User: The target is a bacterial MD-2-related lipid-recognition domain-containing protein, and the binder is a 91-residue minibinder.

Target: MTDVVFANSENPITPSISIIHDDESFRVEWVALNVSAQDLPSFVDRLLVERIPEGCPGSDDVSHEAVFDSDVDGDPDDFTEPDLLAGETGPLMEPQVGPFPVGDYRLTVTLANDLGVGHTTFHCVPVVAAV

Starting design: GHIDLDKIPTKEERKKILDEVLEAAKKVFNGEIELYLEGNTIILKLKSKNPEALKYPDGRREFIFQLQEDMTFREFGRVIKYVIEEIERYQ

Here is the predicted structure of the unmutated complex.
């Protein structure tokens, strides 16, 4: 289940996540969408990529080990976004992460500032061997 | 007719609009296209046969767009505009 929630906020932001399958892995891109009538001040993104050893889609109530977590592994400057005006889209975010070995993965993109937190999870991203 | 843009669309109204977008897109999209709701999430899957789209590795893209239950028609329309723009980008 994916939800975008701003705690104590009426200004929803929805990340639009694109999964681009490569020969040996995937890469992820996203664009923040401010679909509301309110401007959103600068916010910080978090990309969390988790391995699902039991296979897609994994259990939602089990914590999985992160193979990439931008809060730990990332450069903060690469994950900070500017103010996003009402009804507009943000810049294309395309971090250089991976490669990810053959396996199944769960991705979560979280957008957060002092006003609230929104997130979207792609529950099943398989990486398969090249044929 | 008039649509109250500040009214919240029902799940059925959201699905109907997405089905209309999908039906229109199928008439012109060069490739395979899926567009549907999974809970409060719009799933768009594209596999383009357009040569310009194929300059990326496999021409296959998956997009998700998260909705909130209380989005009005105005807000939903902005998401739909972006969905259509993504389809047209790879058309």

How does this design sit on the target?

Advisor: The prediction cannot place it reliably. All structures and binding outcomes here are computational estimates, and none has been measured.

User: If R60M+Y82E were the only difference from the start, would binding stay the same?

Advisor: No, it is predicted to decrease. The binder loses a positive charge on strand 3 and trades an aromatic ring for an acid on helix 2. Neither design docks convincingly, so contacts cannot explain the drop.

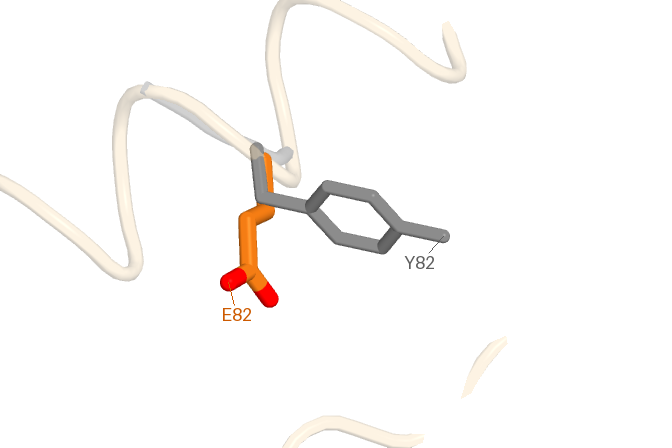
Y82E is shown with the old binder laid onto the new pose, old side chain gray and new orange; target residues, blue in close-ups, are too distant to appear. Each close-up shows one of several predicted models, with close polar atoms joined by dashes; the discussion ignores those that don't recur across predictions.

User: Consider F65L+Q66T+E75T+Y82V. Does it raise, lower or preserve binding?

Advisor: It lowers predicted binding. With these substitutions on strand 3 and helix 2, placement is still uncertain and no cause can be assigned. The start remains the current lead.

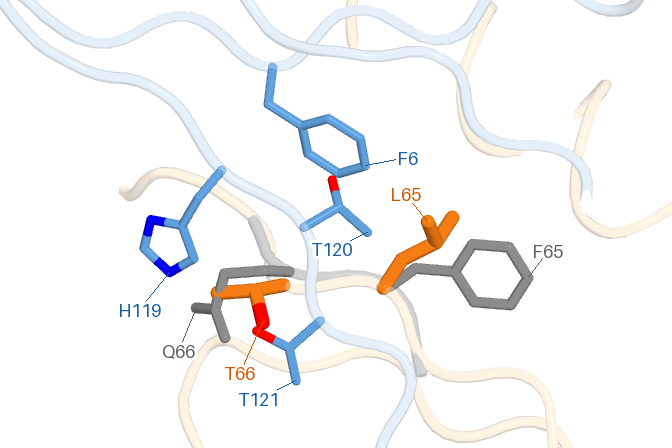
Q66T and F65L appear near target F6, H119, T120 and T121, with the old binder laid onto the new pose.

User: Is I64F+F65T a help, a hindrance or neither?

Advisor: A large predicted help, and it becomes the current lead. The binder now has a defined pose, with strand 3 running along a target strand. Binder F64 makes a backbone hydrogen bond with target I17 and rests against I19 and H123, while binder T65 hydrogen-bonds to target S16. A ring beside a hydrophobic residue and a small hydroxyl facing a serine both seem well matched, though their contributions cannot be separated here.

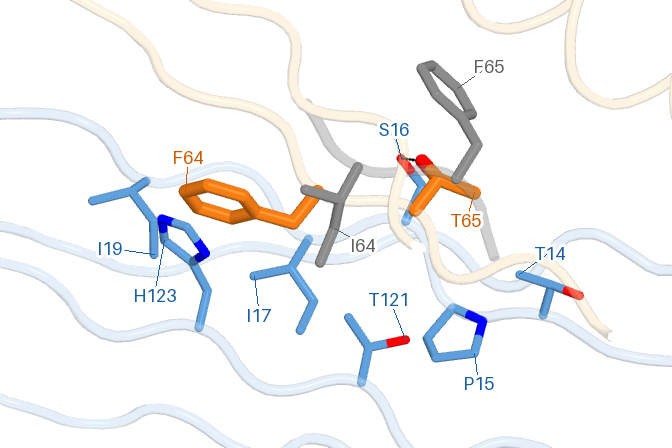
I64F and F65T are shown with target S16, I17, I19 and H123.

User: Should Y56F+Q66V+Q68N+E75D count as a downgrade from the current lead?

Advisor: Yes, a large predicted downgrade, with no reliable pose. In the lead's loops, Y56 hydrogen-bonds to target R27 and E29, and Q68 to target H119. Binder Q66 and E75 touch target T121 and V35, respectively. Removing a hydroxyl and shortening the other side chains could put these partners out of reach.

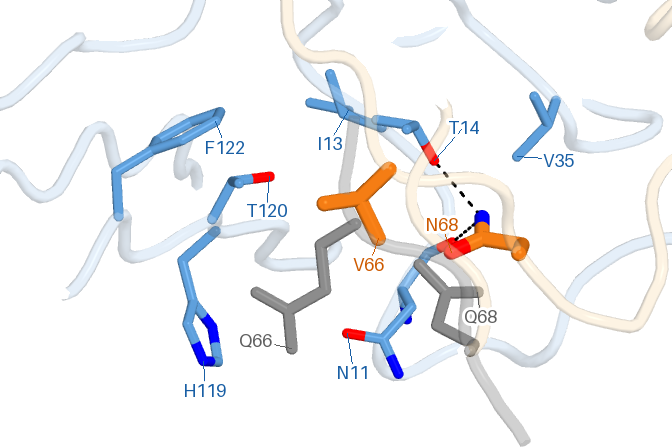
Q68N and Q66V are shown with target N11, T14, H119 and F122.

User: Would R60Q+Q66T be preferred over the current lead?

Advisor: No, the lead is predicted to bind better. Binder R60 pairs backbones with target H21 and makes a further hydrogen bond to it, whereas Q60 holds no lasting contact. Binder position 66 moves from target T121 to T120, and binder Q68 loses target H119. Loosening at both ends of strand 3 may be the cost.

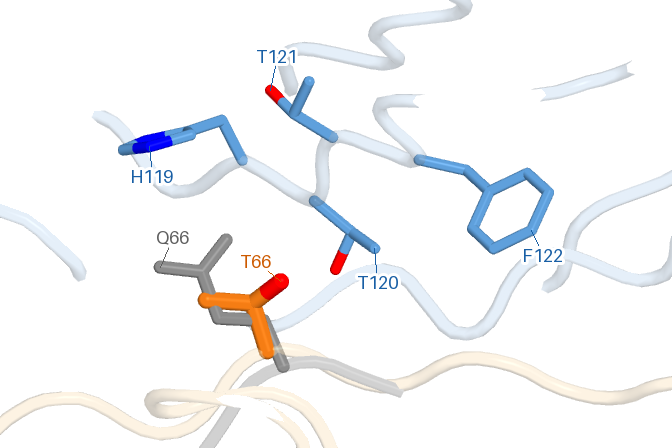
Q66T is shown with target H119, T120, T121 and F122.

User: If E75S were the only difference, would binding stay the same?

Advisor: No, it is expected to decrease. On helix 2, serine keeps glutamate's contact with target V35 and adds a hydrogen bond to its backbone, so local contacts do not explain the drop. Others rearrange, and binder Q68 loses its hydrogen bond to target H119.

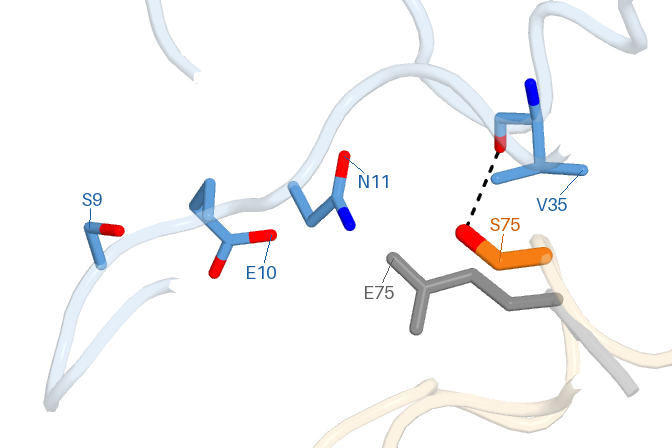
E75S is shown with target S9, E10, N11 and V35.

User: Consider Y56K+P57L+D70T+E75F. Does it raise, lower or preserve binding?

Advisor: It lowers predicted binding sharply, and the placement becomes uncertain. The lead hydrogen-bonds through Y56 to target R27 and E29, and through loop residue D70 to the target S9 backbone. Its P57 only grazes target H21 and D22, and its E75 meets target V35. Losing those bonds or adding bulk at 75 could each matter.

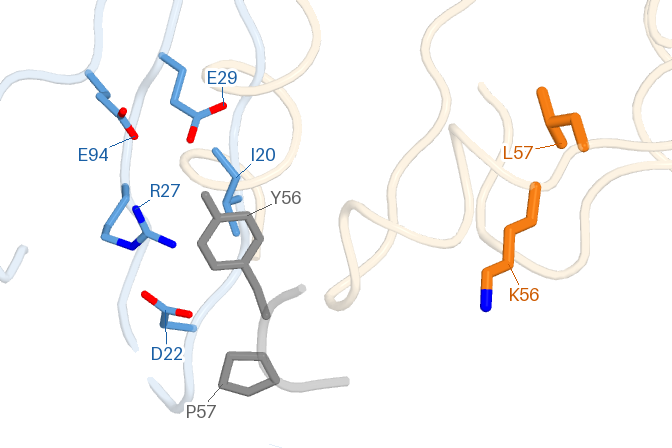
Y56K and P57L appear near target I20, D22, R27 and E29, with the variant laid onto the earlier pose.

User: What is the verdict on E75Y: help, hindrance or neither?

Advisor: A large predicted hindrance. Binder E75 lies against V35 in a target loop, and with tyrosine there the binder has no dependable pose. The site may lack room for a rigid ring, though size cannot be everything, since the smaller serine also falls short.

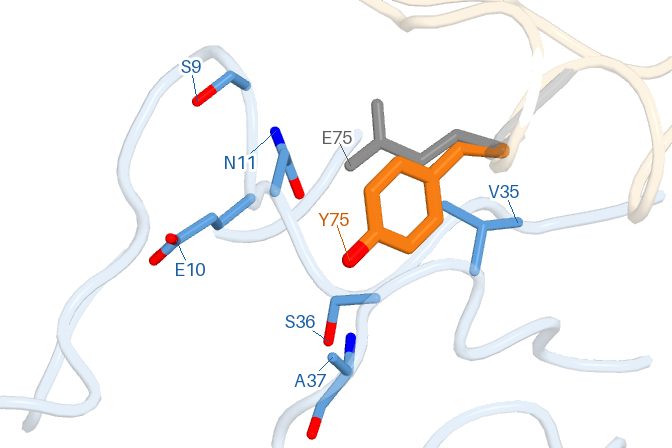
E75Y appears near target N11, V35, S36 and A37, with the variant laid onto the earlier pose.

User: Is D58N+F64N a downgrade from the current lead?

Advisor: No, a predicted upgrade, and both substitutions carry forward. Binder loop residue D58 hardly reaches target H21, while N58 bonds to its backbone and also contacts D22, perhaps because a neutral amide approaches that acid more easily. Binder N64 keeps the backbone pairing with target I17, trading the ring's contacts for a hydrogen bond to the target T121 backbone and contact with F122. Either substitution could supply the gain.

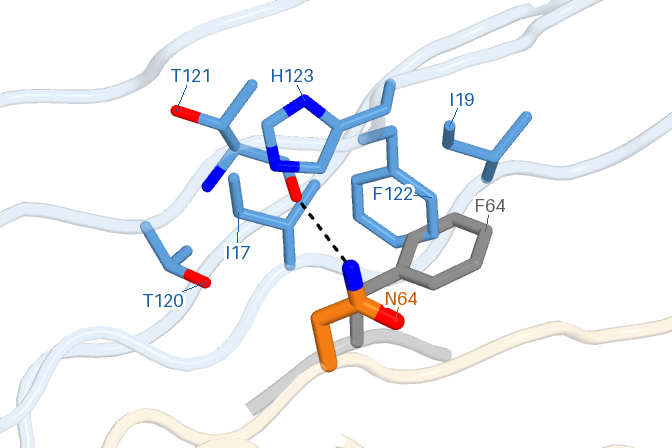
F64N is shown with target I17, I19, T121 and F122.

User: Would R61L be preferred for engaging the target?

Advisor: No, the current lead is modelled to bind far better. On strand 3, binder R61 forms a salt bridge with target E29, hydrogen-bonds to S18 and leans on I20. Leucine still touches target S18 and I20 but can make neither polar interaction, which suggests that hydrophobic contact alone is insufficient here.

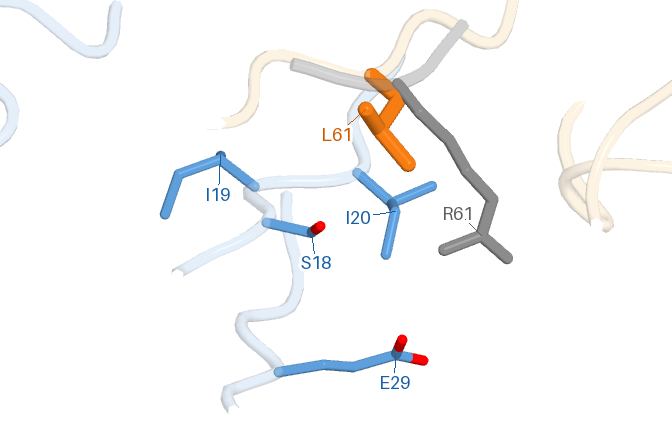
R61L is shown with target S18, I19, I20 and E29.

User: If N64I+T65F were the only difference, would binding stay the same?

Advisor: No, it is predicted to fall steeply. Restoring these starting residues keeps the backbone pairing with target I17, but removes the hydrogen bonds from binder N64 to target T121 and binder T65 to target S16. The pose shifts, and binder Y82 also loses its bond to that serine. A bulky ring at 65 may disrupt this polar cluster.

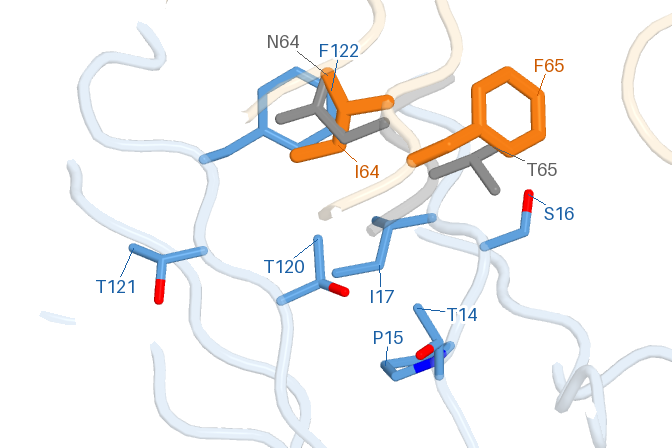
N64I and T65F are shown with target S16, I17, T121 and F122.

User: Consider E75I+Y82S. Does it raise, lower or preserve binding?

Advisor: It greatly lowers computed binding, leaving no trustworthy pose. In the lead's helix 2, Y82 hydrogen-bonds to target S16 and covers V31 and L33, a span serine is probably too short to match. Binder E75, beside target V35, is sensitive on its own, so the blame may be shared.

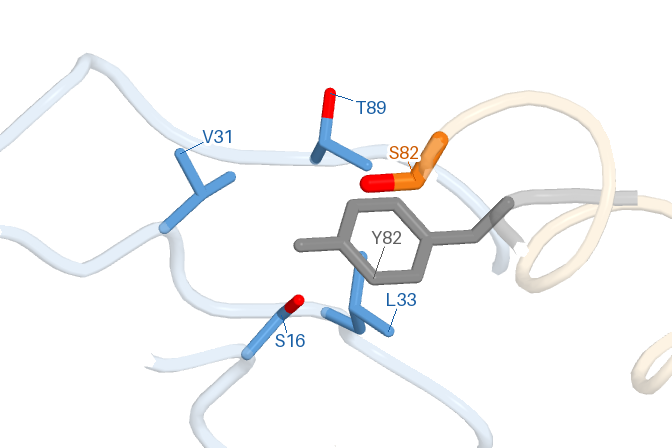
Y82S is shown with target S16, V31, L33 and T89.

User: Is I8T+N58Q+N64F+Q68Y a help, a hindrance or neither?

Advisor: A predicted help, and all four enter the current lead. Binder F64 gives up asparagine's bond to target T121 and nestles among T2, I19 and F122. Binder Y68 replaces glutamine's bond to the target N11 backbone with contacts along loop residues N8, S9 and P12. Binder Q58 leaves target H21 and only brushes D23, while binder position 8 makes no lasting contact either way. Broader aromatic packing plausibly explains the gain, but no substitution is isolated.

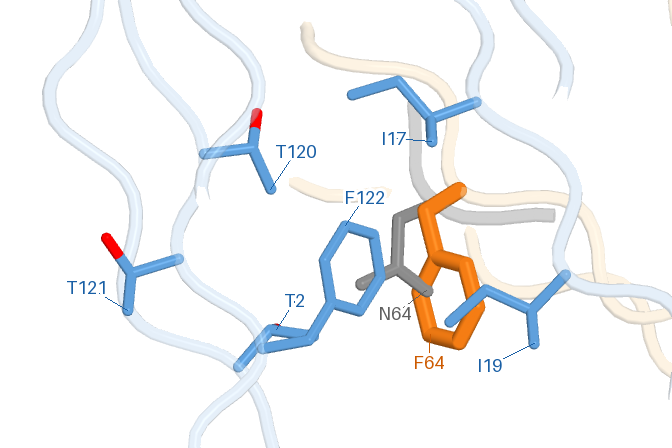
N64F is shown with target T2, I17, I19 and F122.

User: Should Q58D+Y68P count as a downgrade?

Advisor: Yes, a large one in the predictions. Binder P68 only skims the target loop that tyrosine lies against, and binder position 58 loses its faint contact with target D23. The backbone bond between binder R60 and target H21 also disappears. Losing the aromatic ring, constraining the backbone and placing an acid near target D22 and D23 are all possible causes.

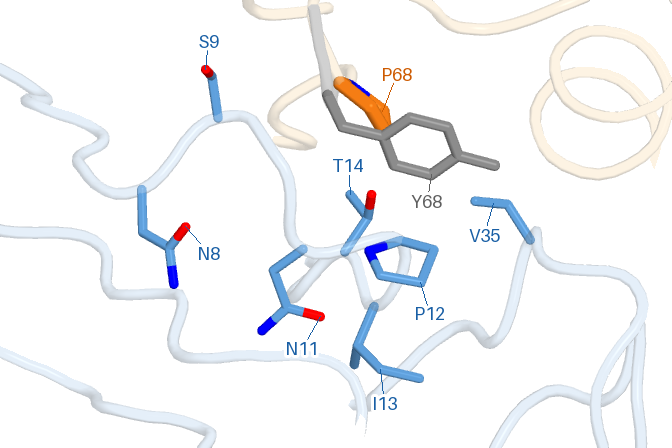
Y68P is shown with target N8, S9, N11 and P12.

User: Would F63I be preferred over the current lead?

Advisor: Yes, it is predicted to bind better and takes the lead. On strand 3, binder F63 presses against target S18, whereas isoleucine sits lightly beside S16, I17 and S18. Binder E62 gains contact with target H21, and binder D70 loses target N8. The contacts give no clear reason, though a smaller, beta-branched residue may suit the paired strand.

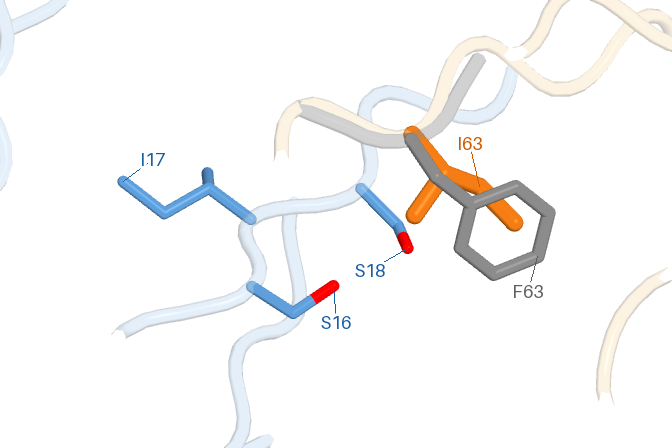
F63I is shown with target S16, I17 and S18.

User: If I63F+F64I were the only difference, would binding stay the same?

Advisor: No, predicted binding drops greatly. Binder F63 returns to target S18, undoing a favorable substitution. Binder I64 retains target T2, F122 and the I17 backbone bond, but no longer reaches I19. The size of the drop suggests that losing the ring at 64 adds its own cost.

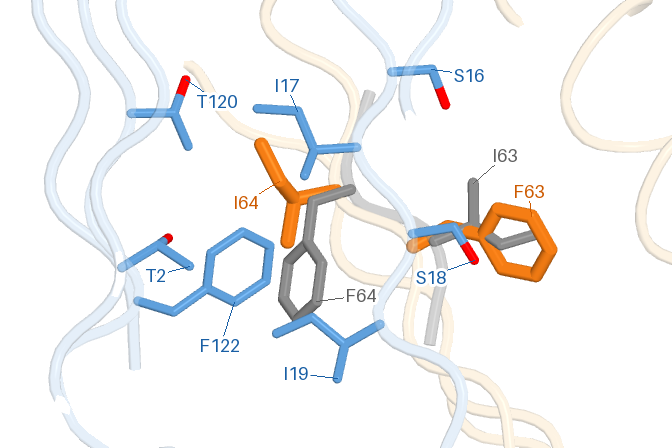
F64I and I63F are shown with target T2, S18, I19 and F122.

User: Consider R60K+R61K+D70L+R78L. Does it raise, lower or preserve binding?

Advisor: It lowers expected binding severely, and the binder cannot be placed with confidence. The lead's R60 pairs with target H21, its R61 bridges to target E29, its D70 bonds to target S9, and its R78, on helix 2, bonds to the target V35 backbone. Lysine keeps the charge but not arginine's reach, and leucine side chains cannot hydrogen-bond, so several anchors may weaken together.

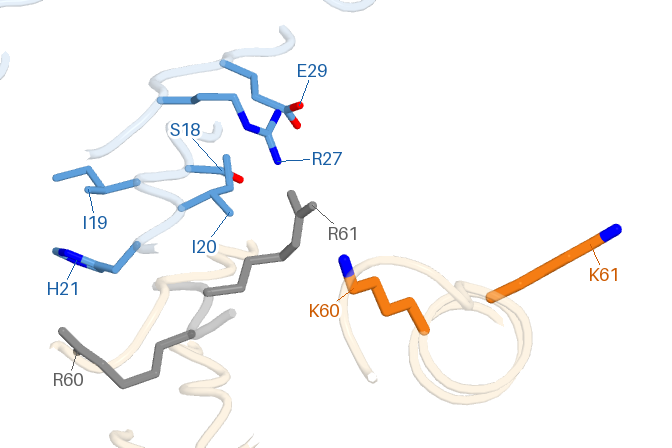
R60K and R61K appear near target I20, H21, R27 and E29, with the variant laid onto the earlier pose.

User: Which design is best overall?

Advisor: The lead that includes F63I. It differs from the start by I8T+D58Q+F63I+I64F+F65T+Q68Y and is predicted to bind far better, with a confidently modelled interface.

Final design: GHIDLDKTPTKEERKKILDEVLEAAKKVFNGEIELYLEGNTIILKLKSKNPEALKYPQGRREIFTQLYEDMTFREFGRVIKYVIEEIERYQ

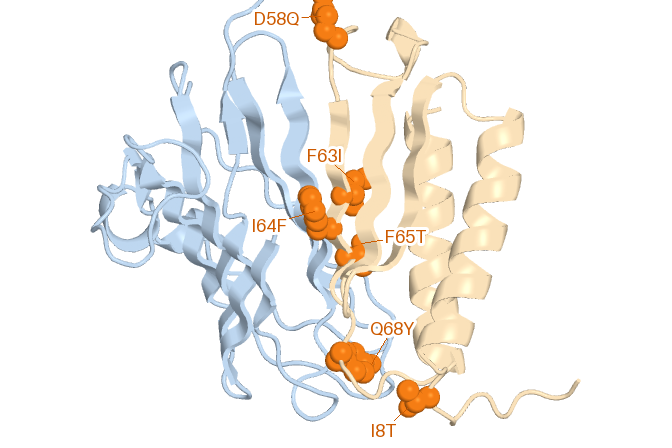
The whole final complex shows the target in pale blue and the binder in pale orange, with side chains that differ from the start as orange spheres.

User: What does this target want from a binder?

Advisor: The predictions favor strand pairing, with the backbones of binder R60, E62, F64 and Q66 bonded to target H21, I19, I17 and P15, respectively. Along that binder strand, they favor arginine at 61 for target E29, isoleucine over phenylalanine at 63, and a small hydroxyl side chain at 65 for target S16. Binder position 64 suits a ring reaching target I19 and F122, although a hydrogen-bonding asparagine also appears in an improved variant.

Beside the strand, the favored binder holds the target loop around S9 with aromatic Y68 and polar D70. Its helix 2 sets E75, R78 and V79 against target V35, and its Y82 offers a hydroxyl to target S16 and a ring to V31 and L33.

Single substitutions argue against leucine at binder position 61 and serine or tyrosine at 75. With less certainty, because they come in combinations, the predictions also disfavor isoleucine at 64, phenylalanine at 65, proline at 68 and replacing binder Y56 or Y82.